# A helical minibinder against ribonuclease VapC

Our target was the ribonuclease VapC from an Anaerolineae bacterium. The site was a mostly helical surface, edged by loops and strands, where arginines stood among small alanines and serines.

Target sequence: MTVLVDTSLLLAYAFARDSNHTAASKAVRASSGDTRIVPAPVLTELFYMVMVRLNYERAIQVFASTRAAFEIAALTESDMVRMQAIMEQYRDARFDYTDTAIMAVSERLNVTKILTFDHRDFSIFRPRHCNFLELLP

Starting binder, 74 residues: MRKEKIKLFDKAMEVIDDIIKDDDIQIPLLYAVGLAMYAGSYEEMKEKIKEYVGELKGLSDDVKEVAKRVNELL

Modelled complex:
Amino acid sequence: MTVLVDTSLLLAYAFARDSNHTAASKAVRASSGDTRIVPAPVLTELFYMVMVRLNYERAIQVFASTRAAFEIAALTESDMVRMQAIMEQYRDARFDYTDTAIMAVSERLNVTKILTFDHRDFSIFRPRHCNFLELLP
Amino acid sequence: MRKEKIKLFDKAMEVIDDIIKDDDIQIPLLYAVGLAMYAGSYEEMKEKIKEYVGELKGLSDDVKEVAKRVNELL
């Protein structure tokens, strides 16, 4: 099975004091038998958020551990074309760049499961490849 | 195998998550287990986890407890 993982999940996983840490840790452990993919923009956002919340050394550490334990997926040109189409179709939702990257990659890889705490944002999106994205936990 | 290493990574992190409640201790331990992923074999990864976590015992008594439980578990 393959899952995509977003920034909200990875932050909660890295920060022991995050209110969602226990849920994030359980979701990651439940995915031990899965291919777990982090689109590259998620890693960029994660690094920035750890650096701002703590410091540069901790951002390096979270970056390194994430690369070790998760697969990083680069964006393709077709992903970027699809991201722009999503942005234009859903102007009122104001999805950010990283959200649309996850959406496009999910369609390209035929992945239906997203590990995220941002259920509202992803529930607005209507994917082309399945009836709905499964949002966990 | 990478999948077996990922299961070992998650198993070690379960011990850490059970004990560690401080971000400034959690993240260095997360990094230590992540470094062990680069071991050449599953058995070497077990030994690297014990070694790297052991090097962090000076951070707190909680890390000493993590080290003990990791040694028993792996």

The binder met this surface with its first two helices and the loop between them. All structures and binding effects here were computed, not measured, and could be mistaken. Each candidate carried several replacements in the binder and was compared with the template, meaning the best design up to that point.

## Around the binder's loop

We began with lysine 21 to aspartate and aspartate 24 to asparagine. Taken as a whole, this candidate might well bind more tightly than the start, by prediction, and it became the template. Lys21 had offered the target's Arg17 a backbone hydrogen bond, whereas Asp21 formed a salt bridge with it. Asn24 traded a salt bridge to the target's Arg58 for hydrogen bonds. Replacing a positive charge beside an arginine with a negative one plausibly helped.

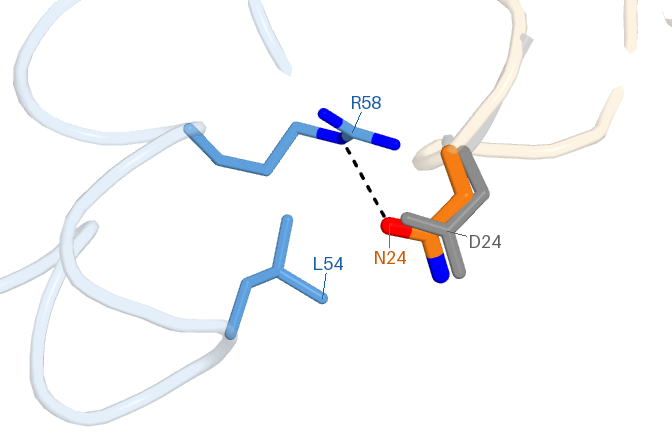
Aspartate 24 to asparagine near the target's Leu54 and Arg58, with the old side chain gray, the new one orange and target residues blue. Only one of the repeated predictions is pictured each time, with dashes for its possible hydrogen bonds; the discussion ignores those that don't recur across predictions.

Then came aspartate 17 to asparagine and leucine 30 to glutamine. Next to the template, this candidate was predicted to bind far worse. Asp17 had hydrogen-bonded to the target's His21 and Ser25 and paired with its Arg29; Asn17 kept only the Ser25 bond. Leu30 had rested against the target's Tyr13, Ala14 and Ser65, while polar Gln30 only grazed Ser65. Either loss could have mattered.

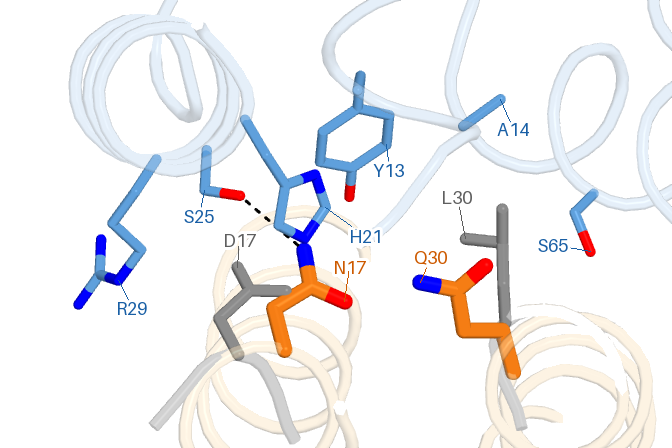
Aspartate 17 to asparagine and leucine 30 to glutamine, with the target's Tyr13, Ala14, His21, Ser25, Arg29 and Ser65.

Grafting aspartate 22 to threonine and proline 28 to leucine onto the template greatly loosened its predicted grip. The complex could no longer be placed reliably. Asp22, in the loop, had scarcely reached the target, and Pro28, in the second helix, had leaned on the target's Arg58. Those modest contacts did not explain so large a fall.

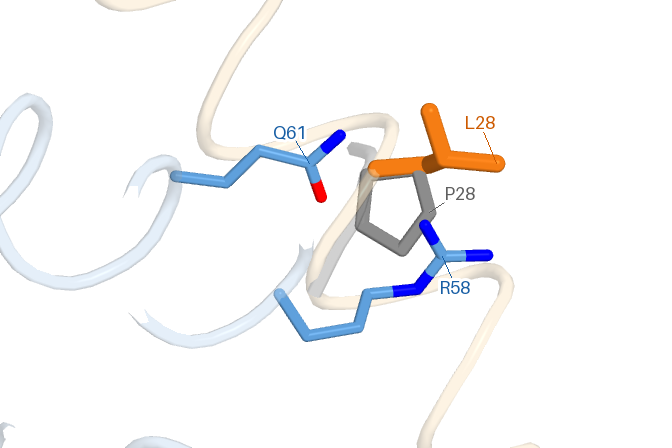
Proline 28 to leucine, beside the target's Arg58 and Gln61.

## The two helices flanking the loop

Consider lysine 7 to leucine with aspartate 17 to arginine. Relative to the template, the computed affinity was sharply lowered, and no dependable binding arrangement emerged. Lys7 had only brushed the target's Ser32 and Gly33. Suspicion therefore fell on Arg17, which would have brought a long, positive side chain up to the target's Arg29.

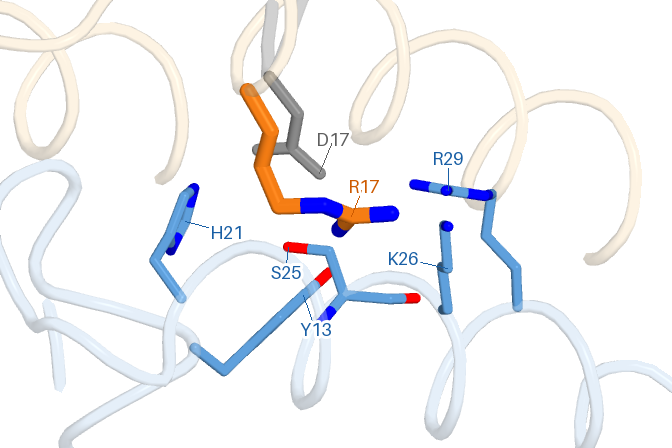
Aspartate 17 to arginine, laid onto the template's pose near the target's His21, Ser25 and Arg29.

Aspartate 17 to tyrosine with proline 28 to histidine was likely, by prediction, to be very detrimental to binding. Tyr17 lay against the target's His21 and Ser25, but the hydrogen bonds and salt bridge of Asp17 were gone. His28 made only glancing contact with the target's Arg58 and Gln61. A ring at position 17 seemed a poor substitute for those polar links, though His28 may have shared the cost.

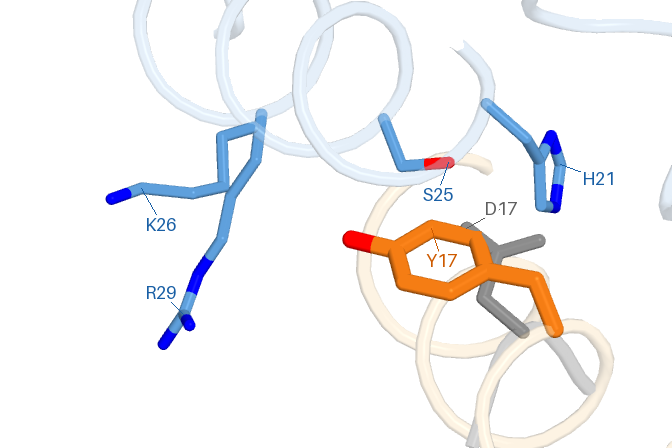
Aspartate 17 to tyrosine, with the target's His21, Ser25 and Arg29.

Aspartate 21 to lysine, asparagine 24 to aspartate and glutamine 26 to tyrosine were expected to leave the complex about as strong as before, so the template stayed. The first two restored the starting residues, giving up the salt bridge to the target's Arg17 and recovering the one to Arg58. Gln26 had touched the target's Ala16, while Tyr26 spread across Ala14, Ala16 and His21. That broader contact probably made up for undoing the earlier gain.

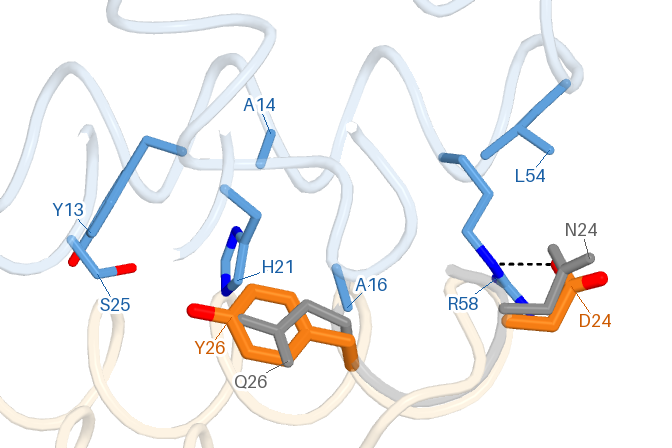
Glutamine 26 to tyrosine and asparagine 24 to aspartate, with the target's Ala14, Ala16, His21 and Arg58.

With aspartate 21 to arginine and aspartate 23 to glutamate, the candidate might well bind far less tightly than the template, the modelling suggested. Arg21 lost the salt bridge to the target's Arg17 and put like charges close together. Asp23 had hydrogen-bonded to the target's backbone at both Ala16 and Arg17; Glu23, one carbon longer, kept only the latter. Since lysine had been tolerated at position 21, the reach of side chain 23 may well have mattered.

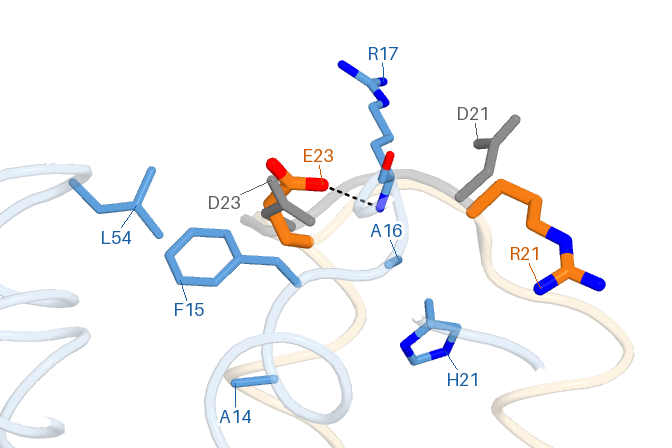
Aspartate 23 to glutamate and aspartate 21 to arginine, beside the target's Phe15, Ala16 and Arg17.

The next candidate combined aspartate 17 to serine, asparagine 24 to glutamate and glutamine 26 to histidine. It was predicted to bind better than the template and took its place. Little Ser17 gave up the salt bridge but, unlike asparagine or tyrosine, kept the hydrogen bonds to both His21 and Ser25 of the target. Glu24 lay along the target's Arg58 and paired with its charge. His26 covered the target's Ala14, Ala16 and His21 and hydrogen-bonded to the Ala14 backbone. No single replacement could claim the gain.

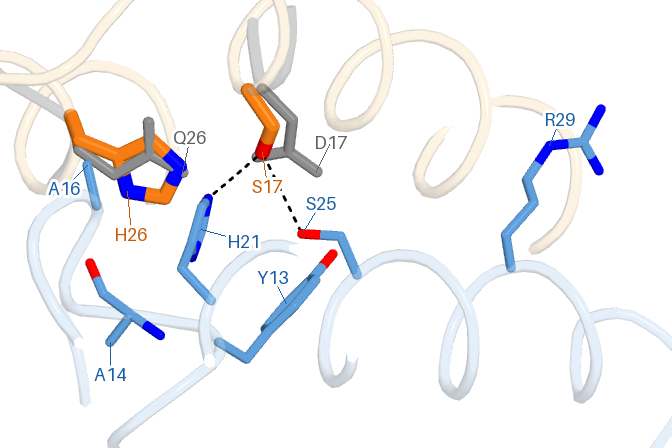
Glutamine 26 to histidine and aspartate 17 to serine, with the target's Ala14, Ala16, His21 and Ser25.

## Charged and aromatic side chains along the helices

Introducing aspartate 23 to tyrosine and tyrosine 31 to threonine severely loosened the predicted grip. The binder's position on the target became uncertain. A tyrosine ring could hardly mimic the compact carboxylate that had bonded to the target's backbone at Ala16 and Arg17. Threonine, meanwhile, was probably too short to cover the target's Gln61 and Ala64 as Tyr31 had.

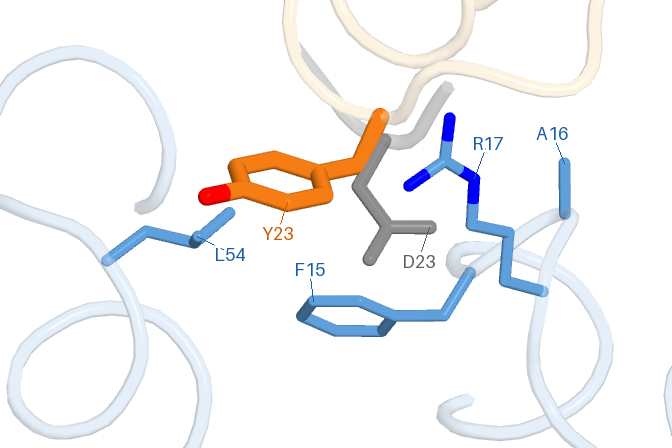
Aspartate 23 to tyrosine, near the target's Phe15, Ala16 and Arg17.

Now consider aspartate 10 to glutamine with glutamate 24 to tyrosine. The computed affinity fell far below the template's, and no trustworthy complex was found. Asp10 had hydrogen-bonded to the target's Ser32 and formed a salt bridge with its Arg36, while Glu24 had paired with its Arg58. Removing two acids that faced arginines was a plausible cause, although neutral asparagine had served at position 24.

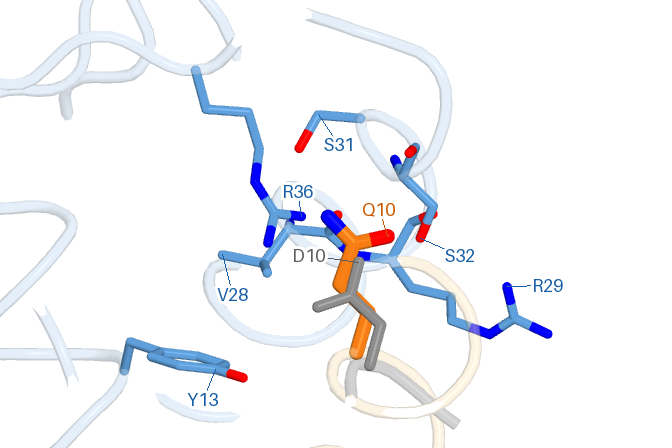
Aspartate 10 to glutamine, laid onto the template's pose near the target's Arg29, Ser32 and Arg36.

Aspartate 10 to serine with tyrosine 38 to glutamine was likely to be strongly detrimental to modelled binding. Ser10 hovered near the target's Ser32 and Arg36 without the aspartate's hydrogen bond or salt bridge. Tyr38 had sat against the target's Ala68, and Gln38 found no lasting partner. This pointed again to the acid at position 10, though the lost ring could also have counted.

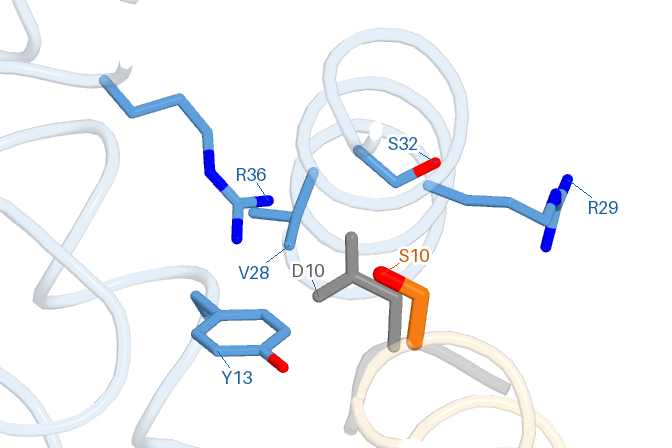
Aspartate 10 to serine, with the target's Val28, Arg29, Ser32 and Arg36.

Arginine 2 to lysine, isoleucine 6 to glutamine and histidine 26 to tyrosine were expected to leave the strength of the complex essentially unchanged, and we kept the template. Lys2 preserved a salt bridge to the target's Glu71 but lost a hydrogen bond to its Ala68 backbone. Ile6 had rested on the target's Ser32, whereas Gln6 bonded to the backbone there and at Asp34. Tyr26 covered the same patch as histidine, shifting its backbone hydrogen bond from the target's Ala14 to Tyr13. Either ring appeared to fit.

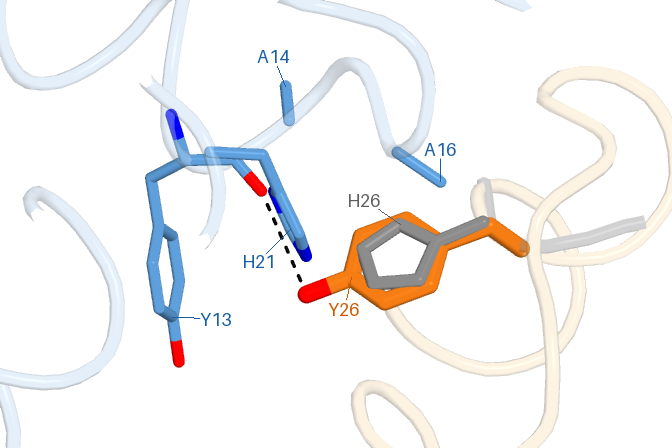
Histidine 26 to tyrosine, with the target's Tyr13, Ala14, Ala16 and His21.

## The rim of the interface

Another candidate carried methionine 1 to serine, glutamate 14 to glutamine and proline 28 to methionine. Taken together, these were predicted to give tighter binding, and this became the template. Position 1 had no stable contact either way, and Gln14 actually gave up a salt bridge to the target's Arg29. Met28 leaned on the target's Arg58, as proline had. Nearby, the binder's Glu24 gained contacts with the target's Leu54 and Asn55, and its Ile27 with Ala14. Perhaps losing proline let the helix settle, but other proline replacements had brought no evident gain, and none was tested alone.

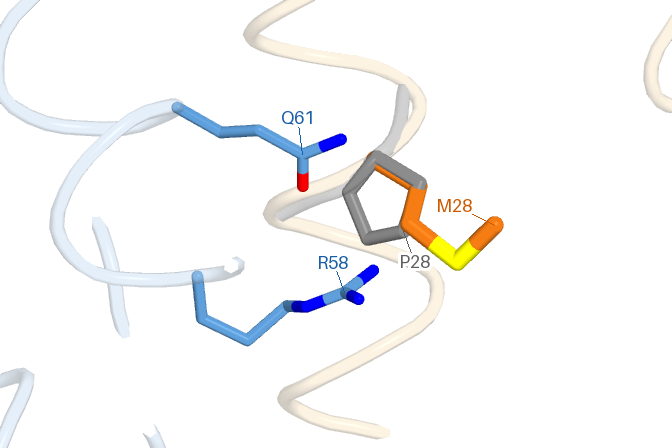
Proline 28 to methionine, beside the target's Arg58 and Gln61.

We then tried lysine 3 to isoleucine and lysine 7 to tryptophan. Next to the template, this candidate was predicted to bind about equally well, and it was not kept. Both lysines had merely skimmed the target. Ile3 made no regular contact, while Trp7 settled on the target's Ser32. Extra hydrophobic bulk seemed to buy little at this edge.

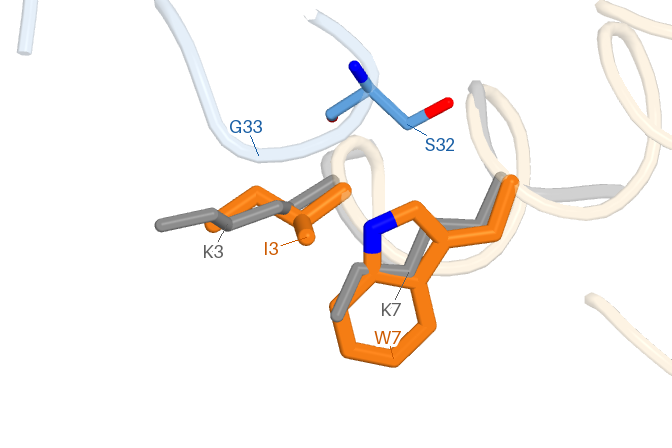
Lysine 7 to tryptophan and lysine 3 to isoleucine, near the target's Ser32 and Gly33.

Grafting phenylalanine 9 to tryptophan, methionine 28 to leucine and tyrosine 31 to phenylalanine onto the template loosened its predicted grip. Trp9 kept the contact with the target's Ala69 and added Tyr13, and Phe31 still covered the target's Gln61 and Ala64. Branched Leu28, however, hardly reached the target's Arg58, and the binder's Ile27 lost touch with Ala14. Those were the visible losses, though the larger ring or missing hydroxyl could also have contributed.

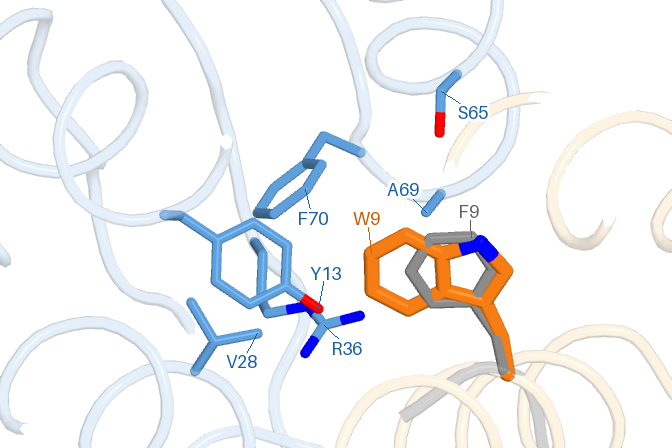
Phenylalanine 9 to tryptophan, with the target's Tyr13, Val28, Ala69 and Phe70.

Consider isoleucine 6 to glutamine, lysine 11 to tryptophan and methionine 28 to aspartate. The computed affinity was neither appreciably raised nor lowered, so the template stood. Gln6 again bonded to the target's backbone at Ser32 and Asp34, and Trp11, like lysine, only grazed the target's Arg29. Asp28 formed a salt bridge with the target's Arg58 and a hydrogen bond with its Gln61. But the binder's Arg2, Asp10 and Glu24 each lost a polar link, which may have cancelled the gains.

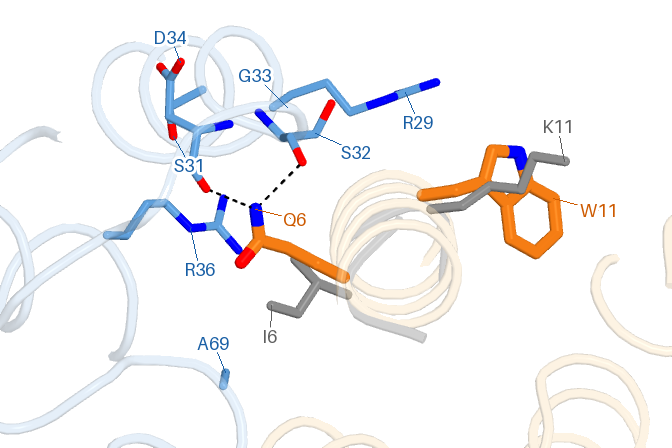
Isoleucine 6 to glutamine and lysine 11 to tryptophan, with the target's Arg29, Ser32, Asp34 and Arg36.

## The whole interface

The best design carried Ser1, Gln14, Ser17, Asp21, Glu24, His26 and Met28. It was predicted to bind far better than the start, with a confidently modelled interface.

Final sequence: SRKEKIKLFDKAMQVISDIIDDDEIHIMLLYAVGLAMYAGSYEEMKEKIKEYVGELKGLSDDVKEVAKRVNELL

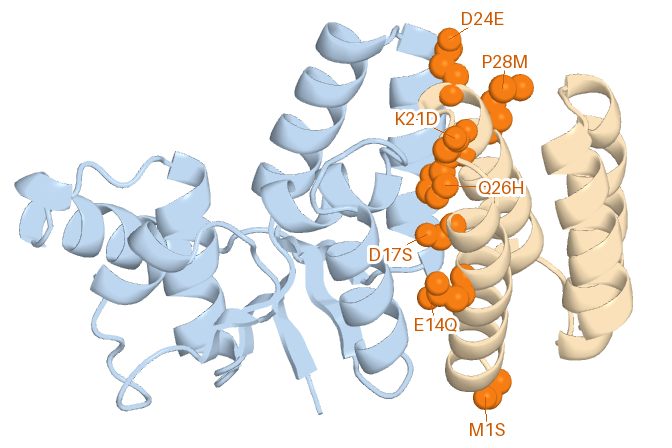
The final complex, with the target pale blue, the binder pale orange and side chains that differ from the start as orange spheres.

So what did this target want? Because replacements came in groups, the lessons were inferences. The predictions favored aspartate at binder position 10, facing the target's Ser32 and Arg36, and at 23, bonding to its backbone at Ala16 and Arg17. Position 17 suited a small polar residue able to bond to both His21 and Ser25 of the target, and position 26 a histidine or tyrosine ring over its Ala14, Ala16 and His21. The target's Arg58 was well served by glutamate at 24, with methionine or aspartate at 28. Aspartate at 21 suited the neighbouring target Arg17.

The predictions also favored keeping the binder's Phe9, Ile27, Leu30, Tyr31, Met37 and Tyr38 against the target's alanine-rich surface. They argued against bulk or positive charge at 17, longer side chains at 23, neutral ones at 10, leucine at 28, and polar substitutes for the packing residues at 30, 31 and 38. At rim positions 3, 6, 7 and 11, new side chains could be accommodated but brought no evident predicted gain.